# Substitutions in an antibody Fv against a Liebevirus RNA binding protein

The target is an RNA binding protein from Liebevirus: MTPAEALADAATTGSTATVIWSPDAPFPVAPRTGTIESLPGVPGGYLVRDLTRGTTFAFDAYDIADVIFE

The starting Fv, numbered sequentially along each chain (H: heavy, L: light, no prefix for the target), is: VH: EVQLVESGGDLVKPGGSLKLSCAASGFTFSLFDMSWVRQTPDKRLEWVATILEDPSYTYYPDTVKGRFTISRDNAKNTLYLQMSSLKSEDTAMYYCTRVDGKVPGSMGNFDYWGQGTSVTVSS VL: NIMMTQSPSSLAVSAGEKVTMNCKSSQSVLHSKLKINVLAWYQQKPGQSPKLLIYWASTRHSGVPDRFTGSGSGTDFTLTISSVQTEDLAVYYCHQGLGYDDATFGGGTKLEIK

Predicted structure:
């Protein structure tokens, strides 16, 4: 399953996942764990809501190396 | 609950140096980008410095670049601002802030603020 | 640097009235790929530090009452308070954080309650 397919699946099911950024991403981002939502009207755009710290991070599926389901 | 407590503000002369501290609690400090924001006597807000979760990444506006250094000690849950070559325009209330609402390539937003520590630079 | 201009500089209203205040940026604050405006609103009550109200132009921060609504896109943004309460006496600041090294605030709008 590609990262893009995993993100789309997680956004549809409301599953908790860990999002791991590509080392080639243009910015340094540590992994985030939470629920995944798609950004309305933005193909390939998502956000992760970190359930333990209550934070939100928006991202493009293209920048994601891996998605690990909990 | 999230708490940020600044200390180290003082009255200093122009050209002087000062180191501010911010004690963080109520969240996992090492997982957050952190910033300093100051409020000048005319009530304007100015961003001063940001340090990422990866502390090798730091950012400053031109007004303080080369004079101020932001750093963090994750073992002590403490954020620092080392200020040198202080000028009268650096007179302000200095706030420790936590960053969230991240978008790639962006600074994000300051979701929690401390109570501030006052710095006065005067002859 | 992206300059932020707020208007009006101050206003006074009676409790229960609707308030609208504006924030204009000199350049777009829209993240072009993700279509997110990196624009926030802060409330600073007398004697207190600022508190986040709204981020991404229209998303309420946790615990912010429904009467606060952010709107706008690109360069023109609005904070609306649908029915002002006496505890809403504050200065309101807008802020953009689109780049890593350019975060700027508006000059503030002071809200007074008659």

All structures and outcomes here are computed rather than measured, so every statement about binding is a prediction from a modelled interface.

## Trial 1: asparagine in place of H:Lys102, tryptophan in place of L:Leu34

This pair is predicted to bind worse than the starting design, which remains the parent (the best design so far). In the parent, H:Lys102 of CDR-H3 lies against Phe57 and forms backbone hydrogen bonds with Thr56 and Ala58. L:Leu34 of CDR-L1 nestles among Leu39, Ala58, Phe59 and Asp60.

The variant cannot be placed reliably on the target. Tryptophan may be too bulky for the leucine's spot, but either substitution could be responsible.

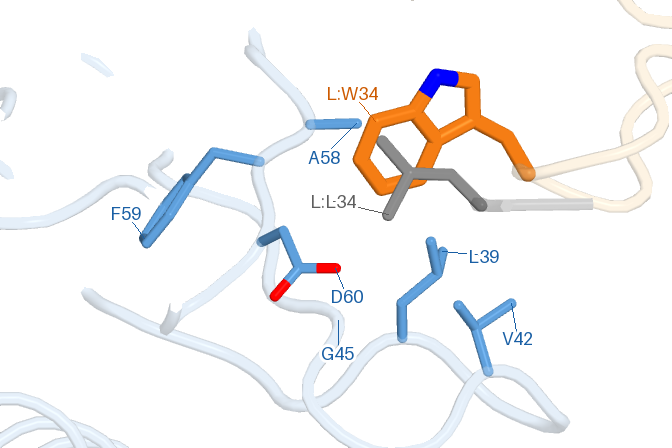
Tryptophan (orange) in place of L:Leu34 (gray), with target residues including Leu39, Ala58, Phe59 and Asp60 in blue. These views use one predicted model apiece and draw its polar contacts as dashes; the text counts only contacts that most of the models share.

## Trial 2: glutamine in place of L:Leu34

Glutamine here is computed to be unfavorable and is dropped. There is no dependable bound structure to inspect. A reasonable inference is that a polar amide is poorly suited to the largely nonpolar patch around Leu39, Ala58 and Phe59.

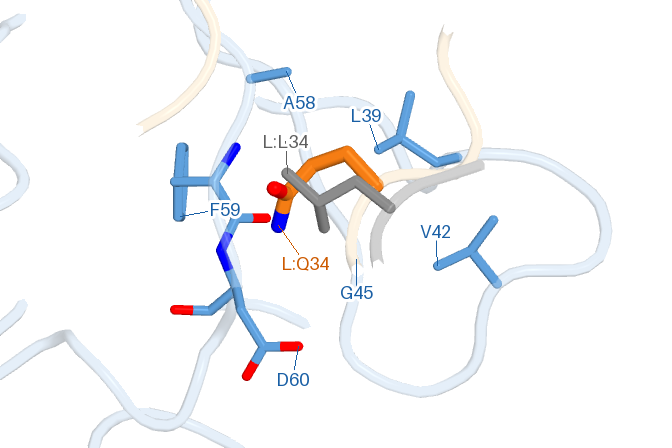
Glutamine in place of L:Leu34, shown with Leu39, Ala58, Phe59 and Asp60.

## Trial 3: leucine in place of H:Gly101

Predicted binding is about the same with leucine, so the parent stands. Glycine only grazes Thr56, whereas leucine rests against it and makes a backbone hydrogen bond with it. H:Pro104 also picks up Ala58. The added contacts bring no clear benefit, perhaps because losing glycine's flexibility offsets them.

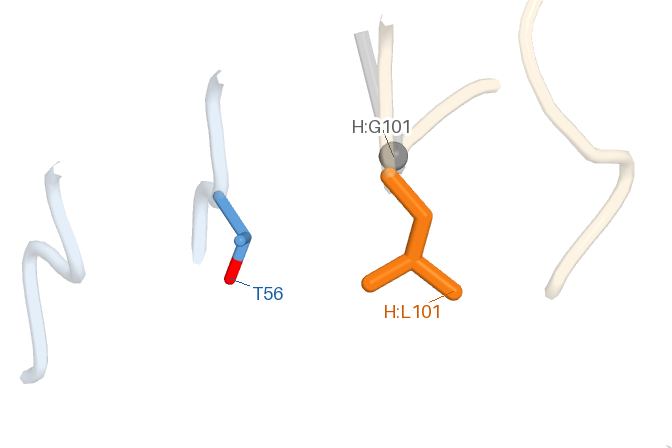
Leucine in place of H:Gly101, beside Thr56.

## Trial 4: glycine in place of H:Leu31

Removing this CDR-H1 side chain is computed to be neutral, and leucine stays. It leans on Arg53, while glycine only brushes Arg32, Arg53 and Thr55. That side-chain packing apparently contributes little.

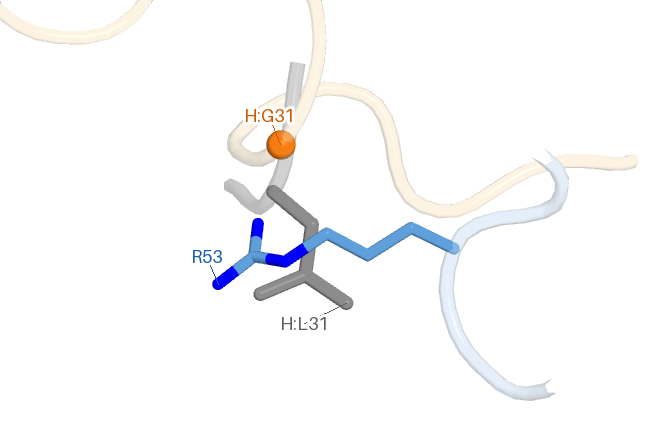
Glycine in place of H:Leu31, beside Arg53.

## Trial 5: methionine in place of L:Leu34

Methionine is level with the parent by the score and is not adopted. It keeps the contacts with Leu39, Ala58 and Phe59 and trades Asp60 for Gly45. Since the similarly sized glutamine fares worse, hydrophobic character seems to matter more here than exact shape.

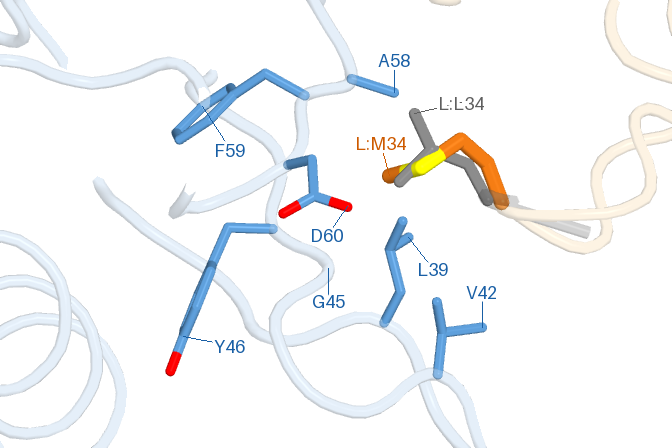
Methionine in place of L:Leu34, shown with Leu39, Gly45, Ala58 and Phe59.

## Trial 6: glutamate in place of H:Asp100, tryptophan in place of L:Tyr100

The modelled interface holds steady with this pair, and the parent is retained. Like aspartate, glutamate sits against Thr55 and hydrogen bonds to the Thr56 backbone. In CDR-L3, tryptophan takes over tyrosine's contact with Phe27. Both substitutions conserve the local chemistry, which may explain the tie, although H:Glu53 also gains a salt bridge to Arg53.

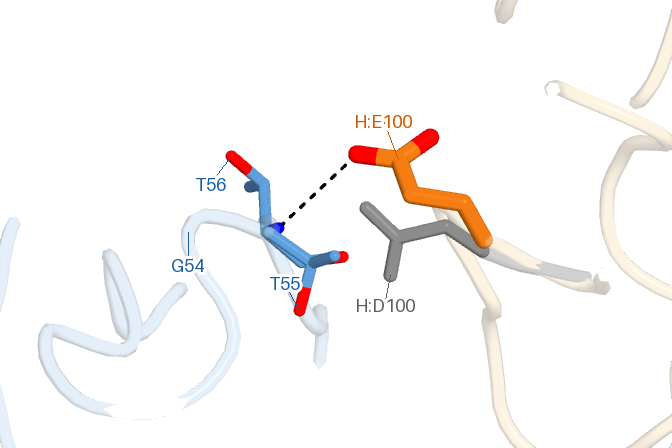
Glutamate in place of H:Asp100, shown with Gly54, Thr55 and Thr56.

## Trial 7: serine in place of H:Lys102

The serine variant is predicted to bind far better and becomes the parent. It keeps the backbone hydrogen bond with Ala58 but gives up the one with Thr56, along with lysine's packing against Phe57. H:Pro104 now meets Phe57, and H:Glu53 switches its salt bridge from Arg32 to Arg53.

Serine's own contacts do not explain so large a gain. Possibly a small, uncharged residue lets CDR-H3 settle more comfortably along the target strand.

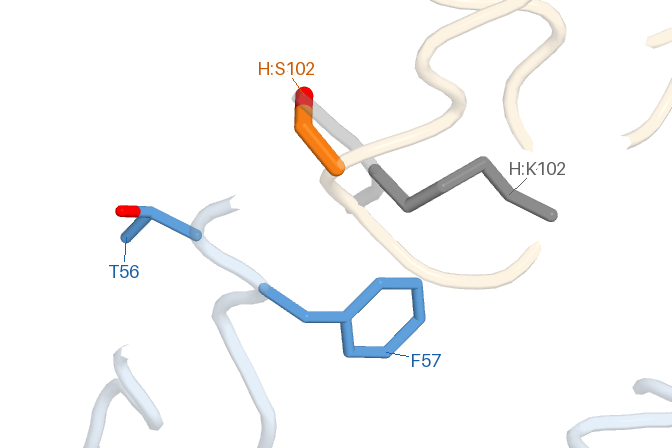
Serine in place of H:Lys102, beside Thr56 and Phe57.

## Trial 8: aspartate in place of H:Leu31

Aspartate is inferior by the score and is discarded. In the current parent, leucine touches Arg53 and hydrogen bonds to it through its own backbone. Aspartate keeps the packing but exchanges that bond for a salt bridge, while H:Glu53 regains its bridge to Arg32. The new charge pairs may not repay the lost hydrogen bond and the cost of stripping water from a carboxylate.

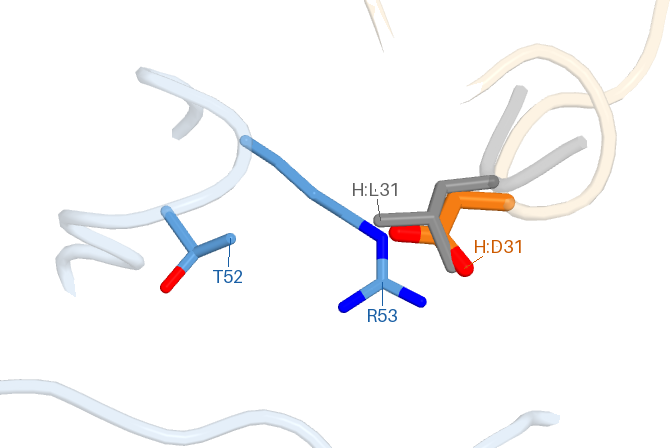
Aspartate in place of H:Leu31, beside Thr52 and Arg53.

## Trial 9: tyrosine in place of H:Asp100, methionine in place of H:Val103

With these two, the modelled interface deteriorates sharply, and neither is kept. In the parent, H:Asp100 rests on Thr55 and H:Val103 skims Phe57 and Ala58. The variant has no trustworthy binding mode. Larger side chains might disturb the shape of CDR-H3, but their separate effects are unknown.

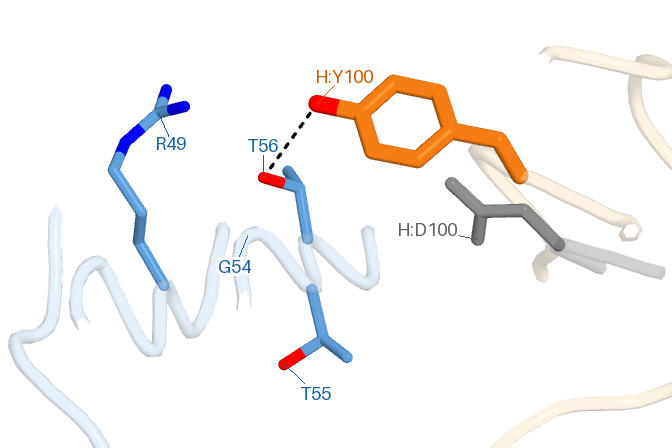
Tyrosine in place of H:Asp100, shown with Arg49, Gly54, Thr55 and Thr56.

## Trial 10: methionine in place of H:Leu52

This CDR-H2 substitution makes no real difference to predicted binding, so leucine remains. Methionine turns a glancing contact with Pro28 into proper packing, which appears to be worth little by itself.

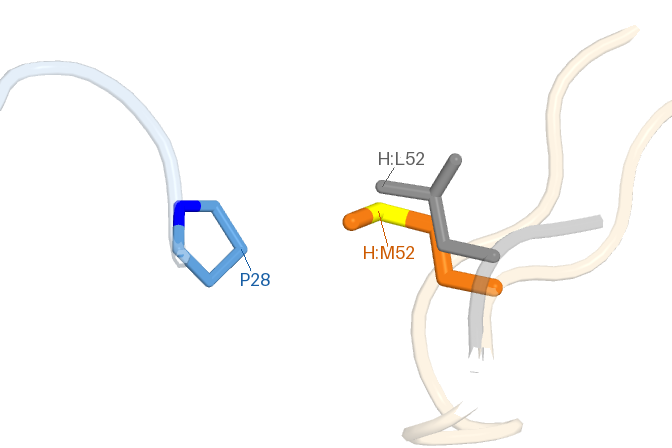
Methionine in place of H:Leu52, beside Pro28.

## Trial 11: glycine in place of L:Leu34

Glycine is computed to be strongly unfavorable and is rejected. It removes the side chain that covers Leu39, Ala58, Phe59 and Asp60, and the complex can no longer be modelled with confidence. Taken with the glutamine and methionine results, this suggests that the position is a hydrophobic anchor.

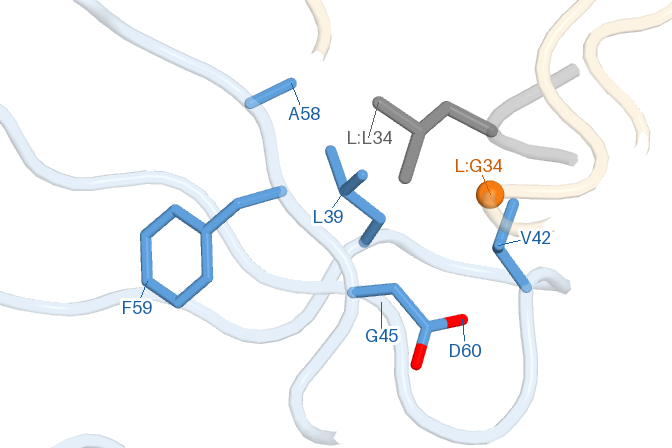
Glycine in place of L:Leu34, shown with Leu39, Ala58, Phe59 and Asp60.

## Trial 12: glutamine in place of H:Phe32

By the score, glutamine roughly ties with the parent, which stays. The ring's packing against Arg53 and Thr55 fades to a light touch, and L:Lys33 loses its salt bridge to Asp60. Meanwhile H:Leu31 reaches Thr52, and H:Asp100 and H:Gly101 gain hydrogen bonds to the Thr56 backbone. The gains and losses plausibly cancel.

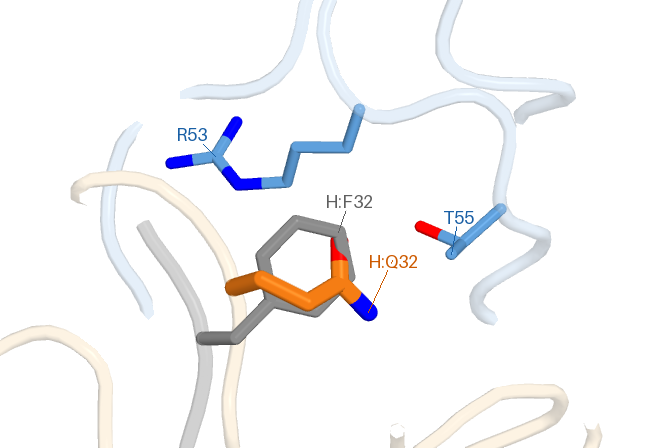
Glutamine in place of H:Phe32, beside Arg53 and Thr55.

## Trial 13: tyrosine in place of H:Pro104

The modelled interface improves with tyrosine, which joins H:Ser102 in the parent. Proline contacts Phe27 and Phe57. Tyrosine keeps both and extends to Trp21, Val29, Phe59 and Asp63. It also hydrogen bonds to the Phe27 backbone and pairs its own backbone with that of Ala58, while L:Trp56 loses contact with Thr56.

The ring probably fills an aromatic-rich hollow that proline leaves mostly empty. Replacing proline also supplies a backbone NH that can donate a hydrogen bond.

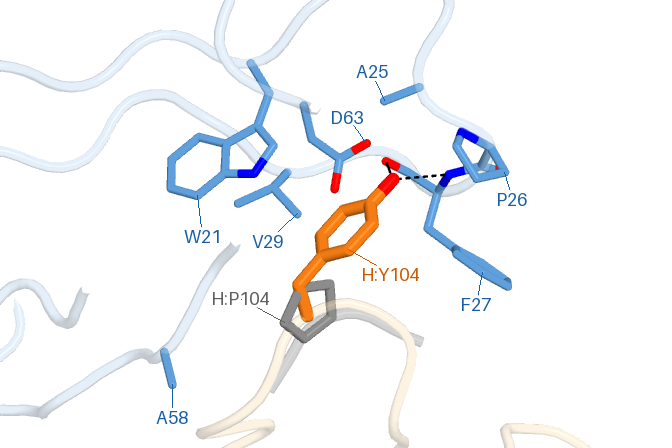
Tyrosine in place of H:Pro104, shown with Trp21, Phe27, Val29, Ala58 and Asp63.

## Trial 14: phenylalanine in place of H:Val103

With phenylalanine, the Fv is predicted to bind far worse, so valine is retained. Both residues make only marginal contact with Phe57 and Ala58, which leaves the loss unexplained. A bulky ring might distort the loop between H:Ser102 and H:Tyr104. That would also fit trial 9, although methionine there is not tested alone.

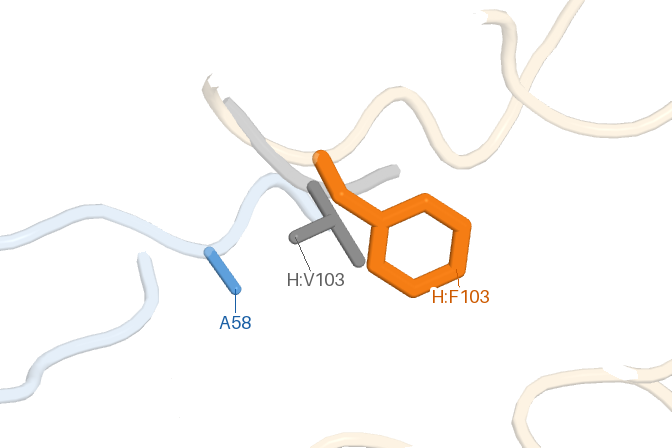
Phenylalanine in place of H:Val103, beside Ala58.

## Trial 15: isoleucine in place of H:Phe32, serine in place of H:Tyr104

This combination is inferior to the parent by the score and is not carried forward. Isoleucine holds on to Arg53 but loses Thr55. Serine retains Phe59 and the backbone bond with Ala58, and it hydrogen bonds to Asp63, but it gives up Trp21, Phe27, Val29 and Phe57. Elsewhere, H:Ser102 gains Phe57, H:Val103 gains Ala58, and H:Leu52 loses Pro28.

Loss of the tyrosine ring is a plausible cause, though isoleucine may contribute too.

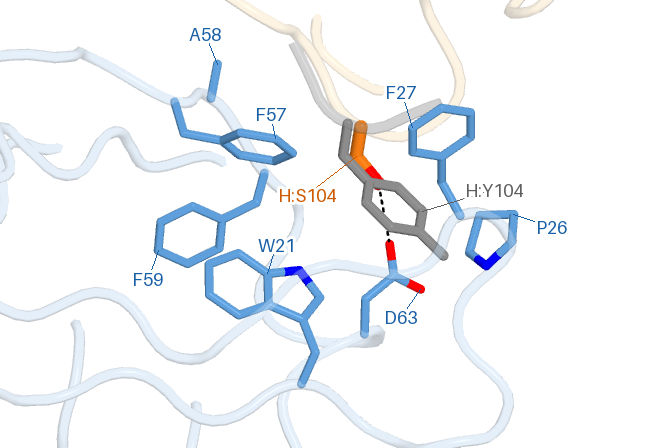
Serine in place of H:Tyr104, shown with Trp21, Phe27, Phe57, Phe59 and Asp63.

## Trial 16: methionine in place of H:Asp111, histidine in place of L:Tyr55

Together these are computed to be favorable, and both enter the parent. Neither the CDR-H3 position H:111 nor the framework position L:55 contacts the target consistently, before or after. H:Phe32 loses its packing against Thr55, so the contacts do not account for the gain. An indirect effect on loop support is possible, and neither substitution can be credited alone.

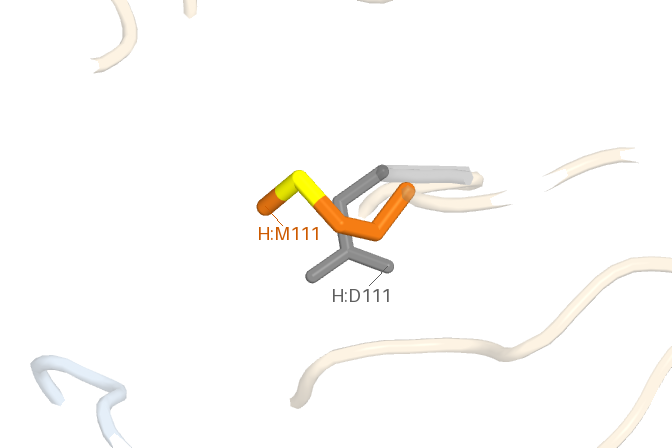
Methionine in place of H:Asp111, with no target residue near enough to draw.

## The resulting design

The best design overall carries H:Ser102, H:Tyr104, H:Met111 and L:His55. Its interface is modelled with confidence, and it is predicted to bind far better than the starting Fv.

Its sequence is: VH: EVQLVESGGDLVKPGGSLKLSCAASGFTFSLFDMSWVRQTPDKRLEWVATILEDPSYTYYPDTVKGRFTISRDNAKNTLYLQMSSLKSEDTAMYYCTRVDGSVYGSMGNFMYWGQGTSVTVSS VL: NIMMTQSPSSLAVSAGEKVTMNCKSSQSVLHSKLKINVLAWYQQKPGQSPKLLIHWASTRHSGVPDRFTGSGSGTDFTLTISSVQTEDLAVYYCHQGLGYDDATFGGGTKLEIK

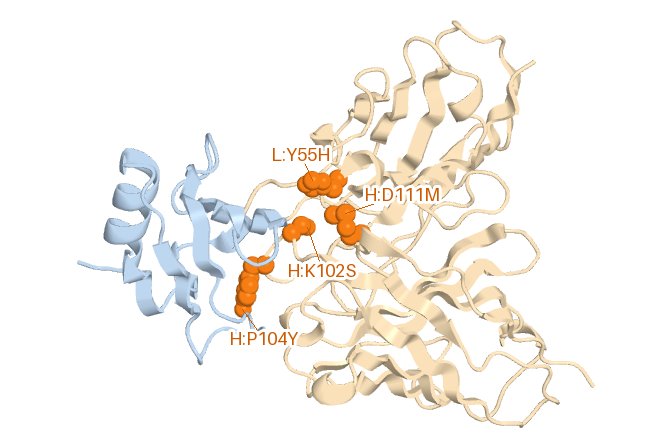
The whole final complex, with the target in pale blue, the Fv in pale orange and the side chains that differ from the start as orange spheres.

## What this target wants from a binder

The predictions favor an interface built around the target strand from Thr55 to Asp60. In CDR-H3, they prefer small, neutral serine over lysine at H:102, and tyrosine at H:104 to reach Trp21, Phe27, Val29, Phe57 and Phe59. Both residues pair their backbones with Ala58. At L:34, they favor a medium-sized hydrophobic side chain, leucine or methionine, against Leu39, Ala58 and Phe59. Away from the contact surface, H:Met111 and L:His55 are favored as a pair.

Around this core, the final model has salt bridges from H:Glu53 to Arg32 and Arg53 and from L:Lys33 to Asp60, with L:Trp56 against Leu47 and Ala58. These binder positions are not varied, so their importance is untested. H:31, H:32, H:52 and H:101 each tolerate a substitution without predicted gain.

The predictions argue against glutamine or glycine at L:34, phenylalanine at H:103 and aspartate at H:31. Tryptophan at L:34, tyrosine at H:100, methionine at H:103 and serine at H:104 are also suspect, though each appears only alongside another substitution. An extra contact or salt bridge is not, by itself, a reason to expect better binding.